# Nanobody substitutions against a SAV-6107-like HEPN domain

A helical tyrosine, flanked by hydrophobic and charged side chains, marked the nanobody's site on the SAV-6107-like HEPN domain-containing protein from Dermatophilaceae. All structures and binding outcomes described here were computed rather than measured.

Target sequence: MPAATTFDLLDRARSTLVRAHRSSTTNDRYIEAHLAALRSAAAVVSARAPRQVGRSHAPMRDTWTTLATLTPELTEWADYFALCGARRGALEAGEIASPREADDLLRDSETFHGLALAALGLPFETGAVDLGLAVAGRR

Starting nanobody sequence: QLQLVESGGGLVQAGGSLRLSCTASGSTIAMGWFRQGPGKEREFVASIRRVLGRTYYVDSVKGRFTISRDNAKNTLYLQMNSLKSEDTAVYYCAALYGVAYDDAEHWGKGTRVTVSS

This is the structural model for those sequences.
């Protein structure tokens, strides 16, 4: 069973997906969707990272690099969200995301949340059902 | 600076097949193909995202063209089957922000495809 910290991160990821879905701007939707993915990754990392004794463990670099190290089967997802993080930075600096770009990232972040649940041995459900939305197929 | 290099263009008879390739110098969120026929504006053909391989096609090529990518090689492919004379164009590879139809961030130099009757 994952620790309480892991469940808190998964709950925060779910809440962030809800905020992304309800965001009024495409930039906010993108930023919130990326944050939700980050929180899903952090949940897996929190459950799989070696238990530290006396803080001898090397400091965590970024979440995506750590995820790829601890969970090699998610490497392509980690690389993808790292690229999206660079795009998020550009949006925070004043560039504008298109609606398609934001919606695609939200869908990918929902999928990744399910993959994080599966990696932790937790029940997997579609993001639409988890968010109280009508069931939607893949785009 | 991301560089995109297309290859695989050529002359082919109507009904024939051709496979285009594009190698990127680095990782991309999504990649796509655009084309510009004689006297026409550049138009979207197909795109593919890095994860899950989600694809998008313009209606005129659905069922005939297949886009794919090899993330390890940073290479994009377009398999073109059942080619028609209206497919004659210069085909451009593009790096995309993950949006199927929005402006591309980077472009290749293009590869010419000529479909003869």
């Amino acid at each position: 069973m994952p620790a309480a910290t892991t469940f808190d991160l998964l709950d925060r990821a779910r809440s962030t997906l809800v905020r992304a879905h309800r965001s009024s701007t495409t930039n906010d939707r993108y930023i919130e969707a990326h944050l939700a993915a980050l929180r899903s990754a952090a949940a897996v990392v929190s459950a799989r990272a070696p238990r530290q004794v006396g803080r001898s463990h090397a400091p965590m670099r970024d979440t995506w690099t750590t995820l790829a190290t601890l969970t090699p089967e998610l490497t392509e997802w980690a690389d993808y969200f790292a690229l999206c993080g660079a795009r998020r930075g550009a949006l925070e600096a004043g560039e504008i995301a298109s609606p398609r770009e934001a919606d695609d990232l939200l869908r990918d972040s929902e999928t990744f949340h399910g993959l994080a649940l599966a990696a932790l041995g937790l029940p997997f459900e579609t993001g639409a059902v988890d968010l109280g939305l009508a069931v939607a197929g893949r785009r | 600076q991301l560089q995109l290099v297309e290859s695989g263009g050529g002359l082919v008879q109507a009904g024939g097949s051709l496979r285009l390739s594009c190698t990127a110098s680095g990782s991309t969120i999504a990649m796509g193909w655009f084309r510009q026929g004689p006297g026409k504006e550049r138009e979207f053909v197909a795109s593919i995202r890095r994860v899950l391989g989600r694809t998008y096609y313009v209606d005129s090529v659905k069922g005939r063209f297949t886009i794919s990518r090899d993330n390890a090689k940073n290479t994009l492919y377009l398999q073109m089957n059942s080619l028609k004379s209206e497919d004659t164009a210069v085909y451009y590879c593009a790096a995309l922000y993950g949006v199927a139809y929005d402006d591309a961030e980077h472009w290749g130099k293009g590869t010419r495809v000529t479909v003869s009757s």

With each chain numbered sequentially rather than by an antibody scheme, that tyrosine was target Y80. In the starting model, binder R49 hydrogen-bonded to it and formed salt bridges with target D104 and D108, while binder R50 and V51 rested against it. Nearby, binder I29 lay on target L83 and C84, and binder Y97 on target R87.

Step 1. Under R54W, predicted affinity for the target went down. Binder R54 had formed a salt bridge with target D108 while lying against the like-charged R107. Tryptophan cannot form that bridge, which may have mattered, but the variant had no reliable pose to inspect. The starting design remained the current lead.

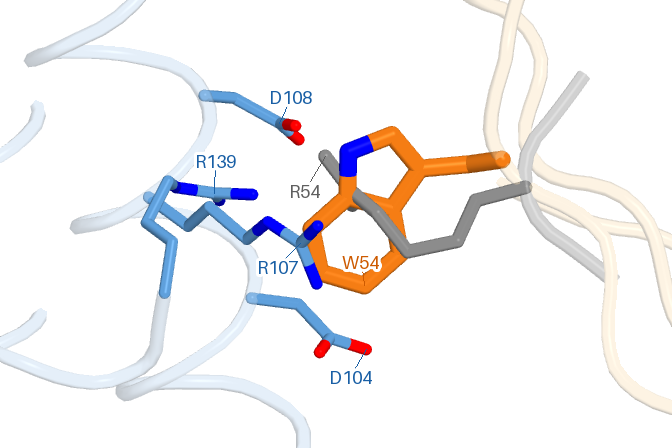
R54W near target D104, R107 and D108, with the old side chain gray, the new one orange and target residues blue. These views use one predicted model apiece and draw its polar contacts as dashes; the discussion ignores those that don't recur across predictions.

Step 2. With V99S, modelled binding came out stronger than for the current lead. Valine had leaned on target R100, whereas serine hydrogen-bonded to target D104 through both backbone and side chain. Elsewhere, binder D103 gained a hydrogen bond to target S98, and binder Y101 lost contact with target R100. A small hydroxyl group probably suited the nearby carboxylate better than valine's methyl groups had. V99S was carried forward.

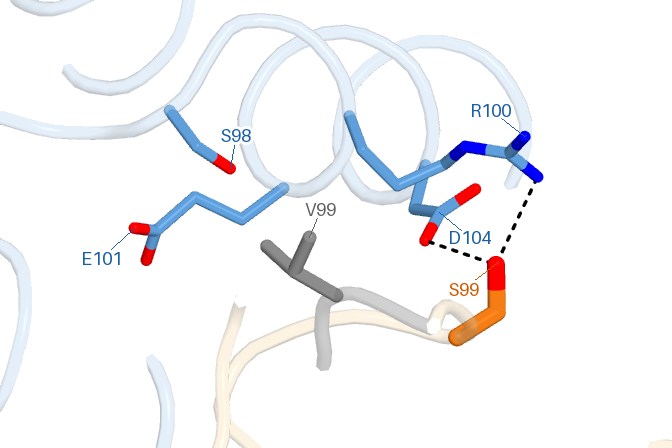
V99S beside target S98, R100, E101 and D104.

Step 3. The prediction for S99F was that, if it were made, binding would be severely compromised. Phenylalanine removed the hydroxyl that had bonded to target D104, and the nanobody could no longer be placed with confidence. The ring was probably also too bulky for this polar spot. S99 stayed.

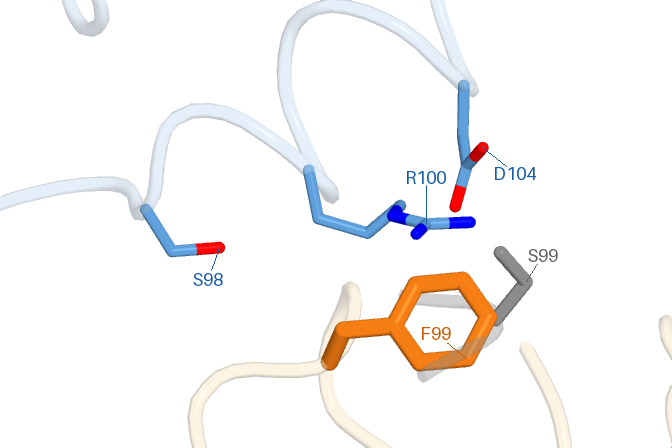
S99F laid onto the earlier design's pose, near target S98, R100 and D104.

Step 4. Under I29M/D103R, computed affinity fell sharply. Binder I29 had sat against target L83 and C84, while binder D103 had hydrogen-bonded to target S98 near the like-charged E101. The variant's pose was uncertain, and this step alone could not separate the effect of a longer, more flexible hydrophobic side chain from that of a reversed charge. Neither substitution was kept.

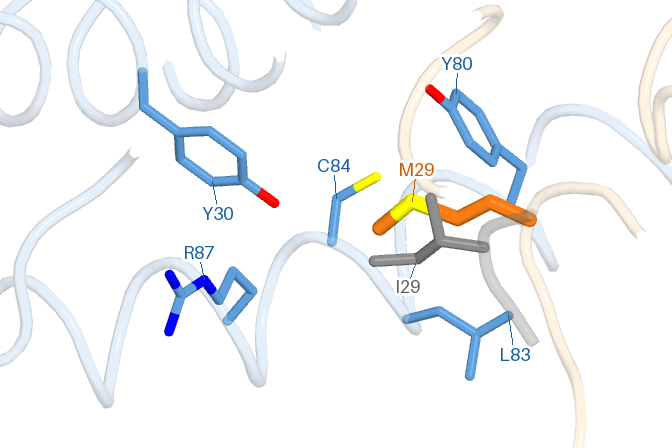
I29M among target Y30, Y80, L83, C84 and R87.

Step 5. With I29W, predicted binding came out far weaker than for the current lead. No dependable arrangement replaced isoleucine's contacts with target L83 and C84. Tryptophan is also hydrophobic, so size and shape were the likelier difficulty against this helix. I29 was retained.

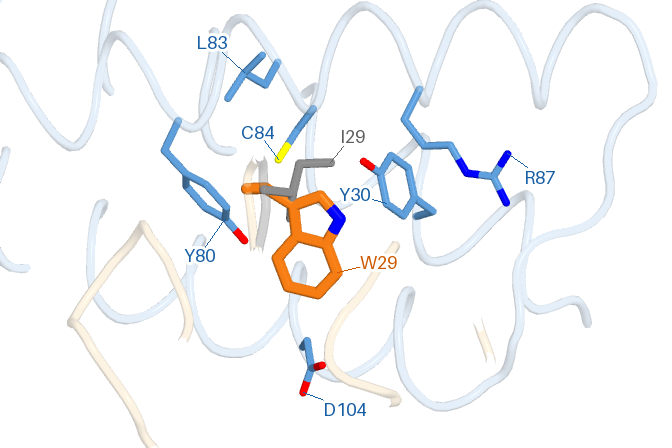
I29W laid onto the earlier design's pose, beside target Y30, Y80, L83 and C84.

Step 6. If Y97R/D103G were made, the prediction suggested, binding would be largely untouched. Arginine at binder position 97 preserved tyrosine's contacts with target R87 and E101, although it brought a positive charge close to R87. Glycine at 103 gave up the hydrogen bond to target S98 but also removed a negative charge near E101. Gains and losses may have balanced, and the current lead stood.

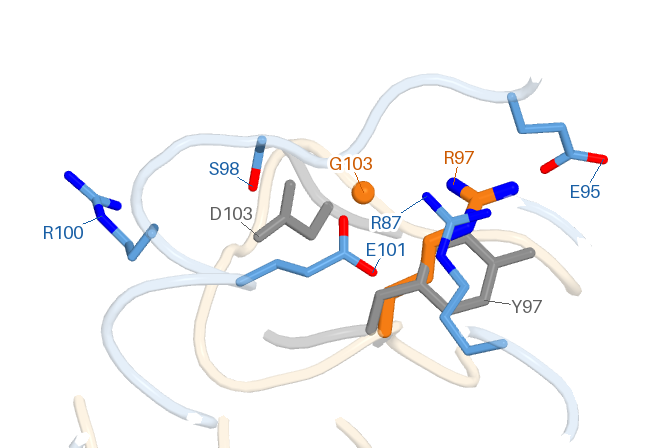
Y97R/D103G with target R87, S98, R100 and E101.

Step 7. Under I29N, expected affinity dropped steeply, and the model settled on no trustworthy pose. Asparagine is close to isoleucine in size but polar, so it was probably a poor partner for target L83 and C84. Together with the tryptophan result, this suggested that the position needed both hydrophobicity and a compact shape. I29 stayed in place.

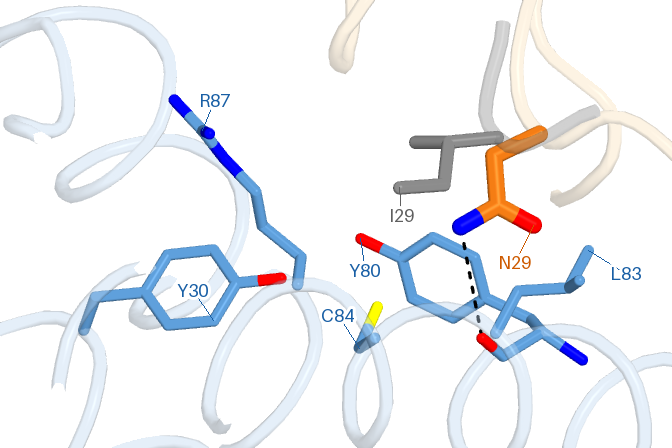
I29N near target Y30, Y80, L83 and C84.

Step 8. With D103R alone, computed binding came out about equal to that of the current lead. Arginine exchanged the hydrogen bond to target S98 for one to the backbone of target I96, and traded one like-charged neighbor, E101, for another, R87. The substitution was not adopted, but its neutrality pointed to I29M as the likely cause of the loss in step 4.

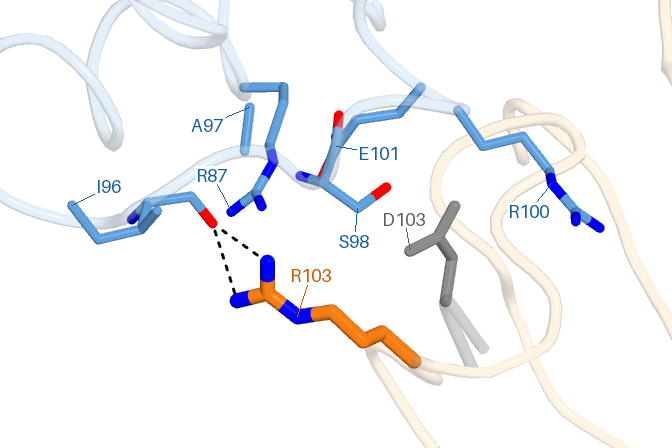
D103R alongside target R87, I96, S98 and E101.

Step 9. If Y97L were made, binding was predicted to suffer. Binder Y97 had touched both R87 and E101 of the target, whereas leucine reached only R87. Arginine had kept both contacts in step 6, so a long side chain with a polar end seemed better suited to spanning this charged pair. Y97 was kept.

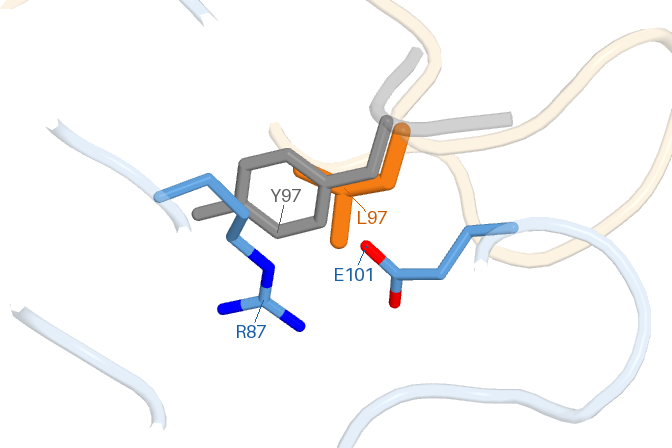
Y97L next to target R87 and E101.

Step 10. Under S99R, modelled affinity went down a long way. Arginine might in principle have paired with target D104, serine's hydrogen-bond partner, but no credible pose emerged. As with phenylalanine, bulk was a plausible cause, perhaps compounded by repulsion from target R100. The current lead kept its serine.

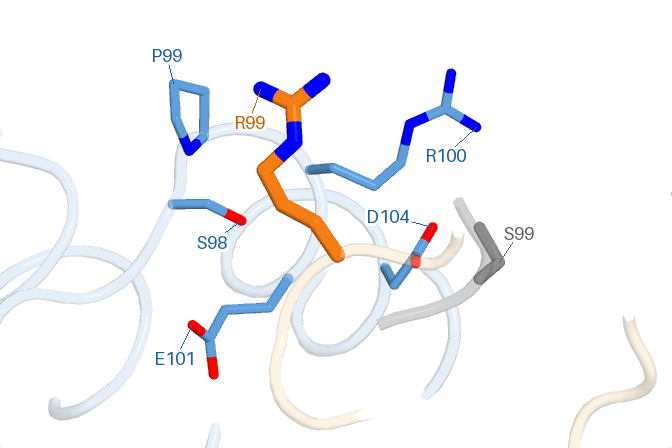
S99R laid onto the earlier design's pose, near target R100, E101 and D104.

Step 11. With R50P/R54G, predicted binding came out much weaker than for the current lead. Binder R50 had formed salt bridges with target E76 and D79 and lain across Y80 and L83, while binder R54 only grazed target R107. Proline would remove those bridges and constrain the backbone, making it the likelier culprit, but the substitutions came together and the pose was unresolved. Both were set aside.

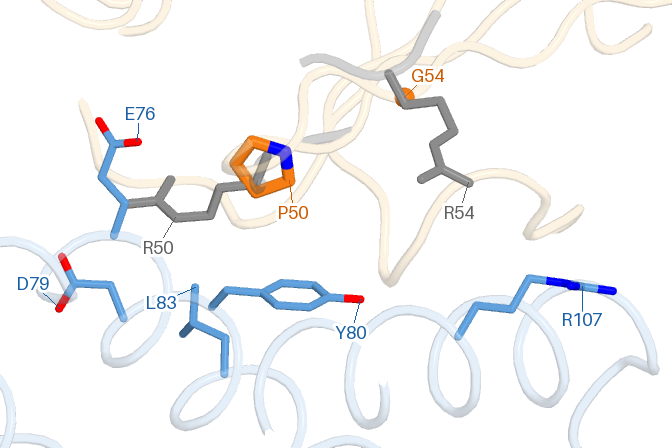
R50P/R54G with target E76, D79, Y80, L83 and R107.

Step 12. The calculation for D103G alone indicated that, if it were made, binding would hardly change. Glycine made no lasting contact with the target, so aspartate's hydrogen bond to target S98 appeared dispensable, possibly because repulsion from E101 had offset it. D103 remained.

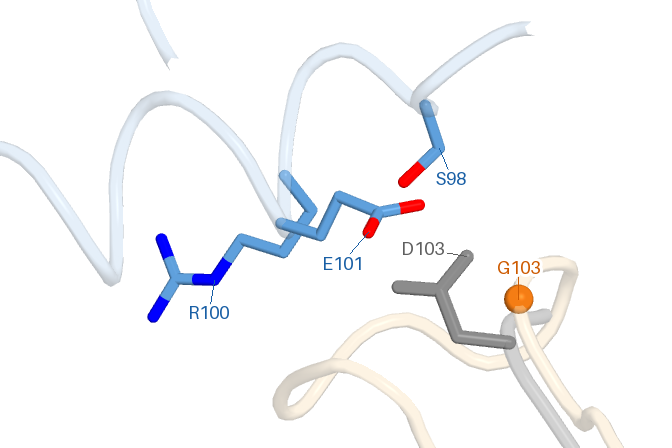
D103G beside target S98, R100 and E101.

Step 13. Under A100G, predicted affinity went up. The binder's alanine had rested against target R100, which glycine only brushed. The contacts did not explain the gain, though glycine's backbone freedom may have eased the loop next to binder S99. A100G joined V99S in the current lead.

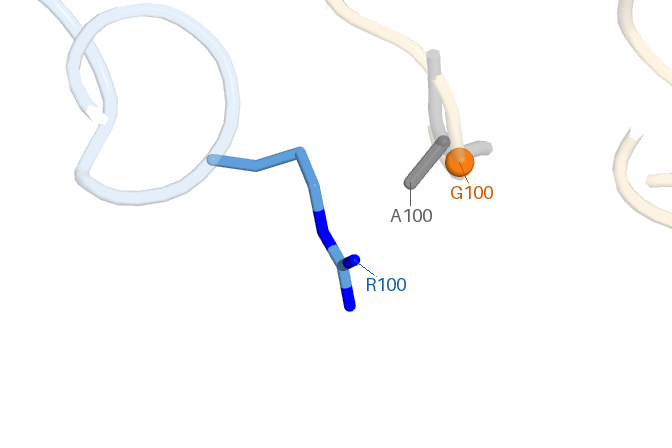
Binder substitution A100G next to target R100.

Step 14. With L52G/Y101Q, computed binding came out stronger than for the current lead. Glycine surrendered most of leucine's contact with target W77, and neither residue at binder position 101 held a steady contact. Elsewhere, binder I29 now reached target Y80, binder V51 reached target E76, and binder R54 hydrogen-bonded to the backbone of target D104. The nanobody may have settled more closely, although neither substitution could be credited alone. Both were carried forward.

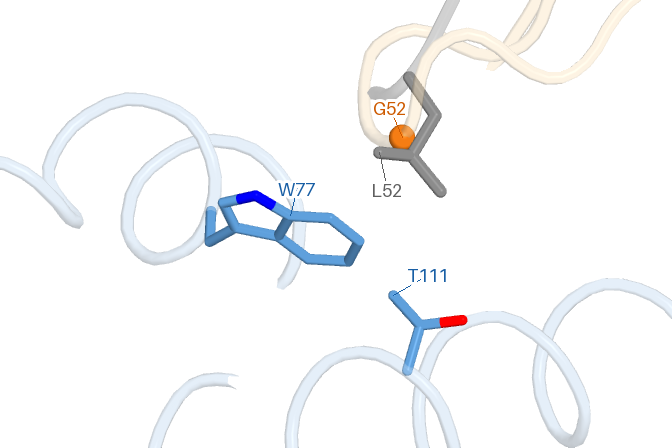
L52G near target W77 and T111.

Step 15. If G98T were made, the model indicated, binding would be compromised. Binder G98 had only skimmed target E101 and D104, whereas threonine pressed against target R100 and E101. However, binder I29 lost its contact with target Y80, and binder D103 its bond to target S98. The added bulk may have nudged the wider interface out of position. G98 stayed.

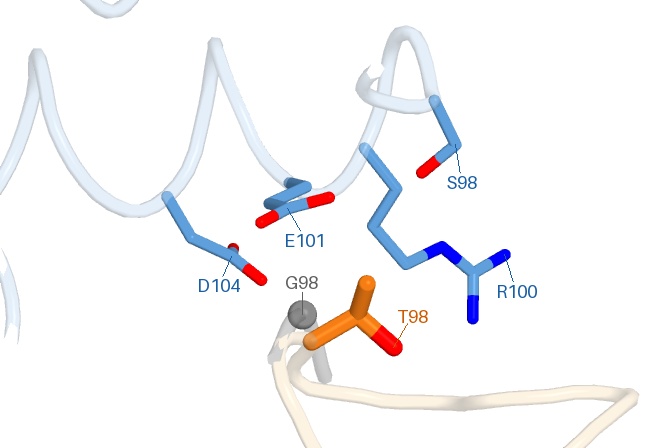
G98T among target S98, R100, E101 and D104.

Step 16. Under V51E/D103Y, expected affinity fell heavily, leaving no reliable pose. Binder V51 had nestled against target E76, W77 and Y80, where glutamate would put a negative charge beside an acid and two aromatic side chains. Binder position 103 had already tolerated losing its bond to target S98, so V51E was the stronger suspect, though tyrosine was never tried there alone. Neither was kept.

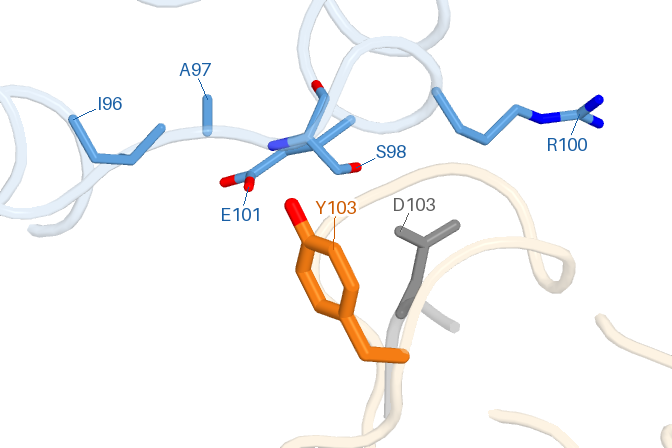
D103Y laid onto the earlier design's pose, beside target I96, S98, R100 and E101.

The best design overall was that of step 14, carrying L52G/V99S/A100G/Y101Q. It was predicted to bind far better than the starting nanobody, and its interface was modelled with confidence.

Final sequence: QLQLVESGGGLVQAGGSLRLSCTASGSTIAMGWFRQGPGKEREFVASIRRVGGRTYYVDSVKGRFTISRDNAKNTLYLQMNSLKSEDTAVYYCAALYGSGQDDAEHWGKGTRVTVSS

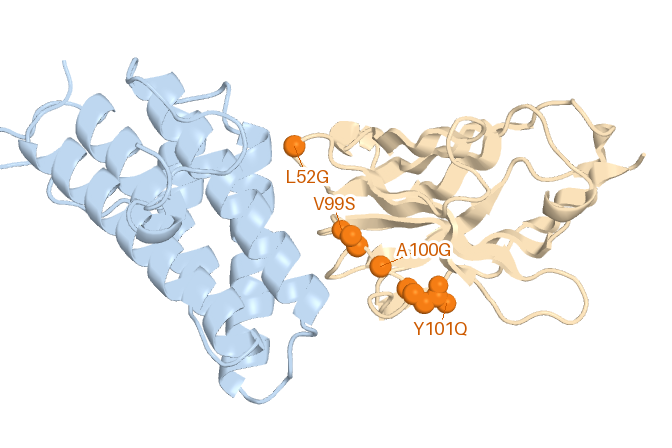
The whole final complex, with the target pale blue, the binder pale orange and the side chains that differ from the start as orange spheres.

Against this target, the predictions favored compact hydrophobic side chains on the helix bearing Y80: binder I29 on target Y80, L83 and C84, and binder V51 on target E76, W77 and Y80, supported by binder S27 and R50. They favored polar partners for the target's acidic patch, with binder R49 and R54 forming salt bridges to D104 and D108, and a small serine at 99 hydrogen-bonding to D104. Binder position 97 did best with enough reach to span target R87 and E101.

The predictions also favored glycine at binder positions 98 and 100, and at 52 when paired with Q101, while position 103 accepted aspartate, arginine or glycine. They disfavored large or polar replacements for I29, bulk at 99, tryptophan at 54 and leucine at 97. Less certainly, since each was tried only in a pair, they argued against methionine at 29, proline at 50 and a negative charge at 51.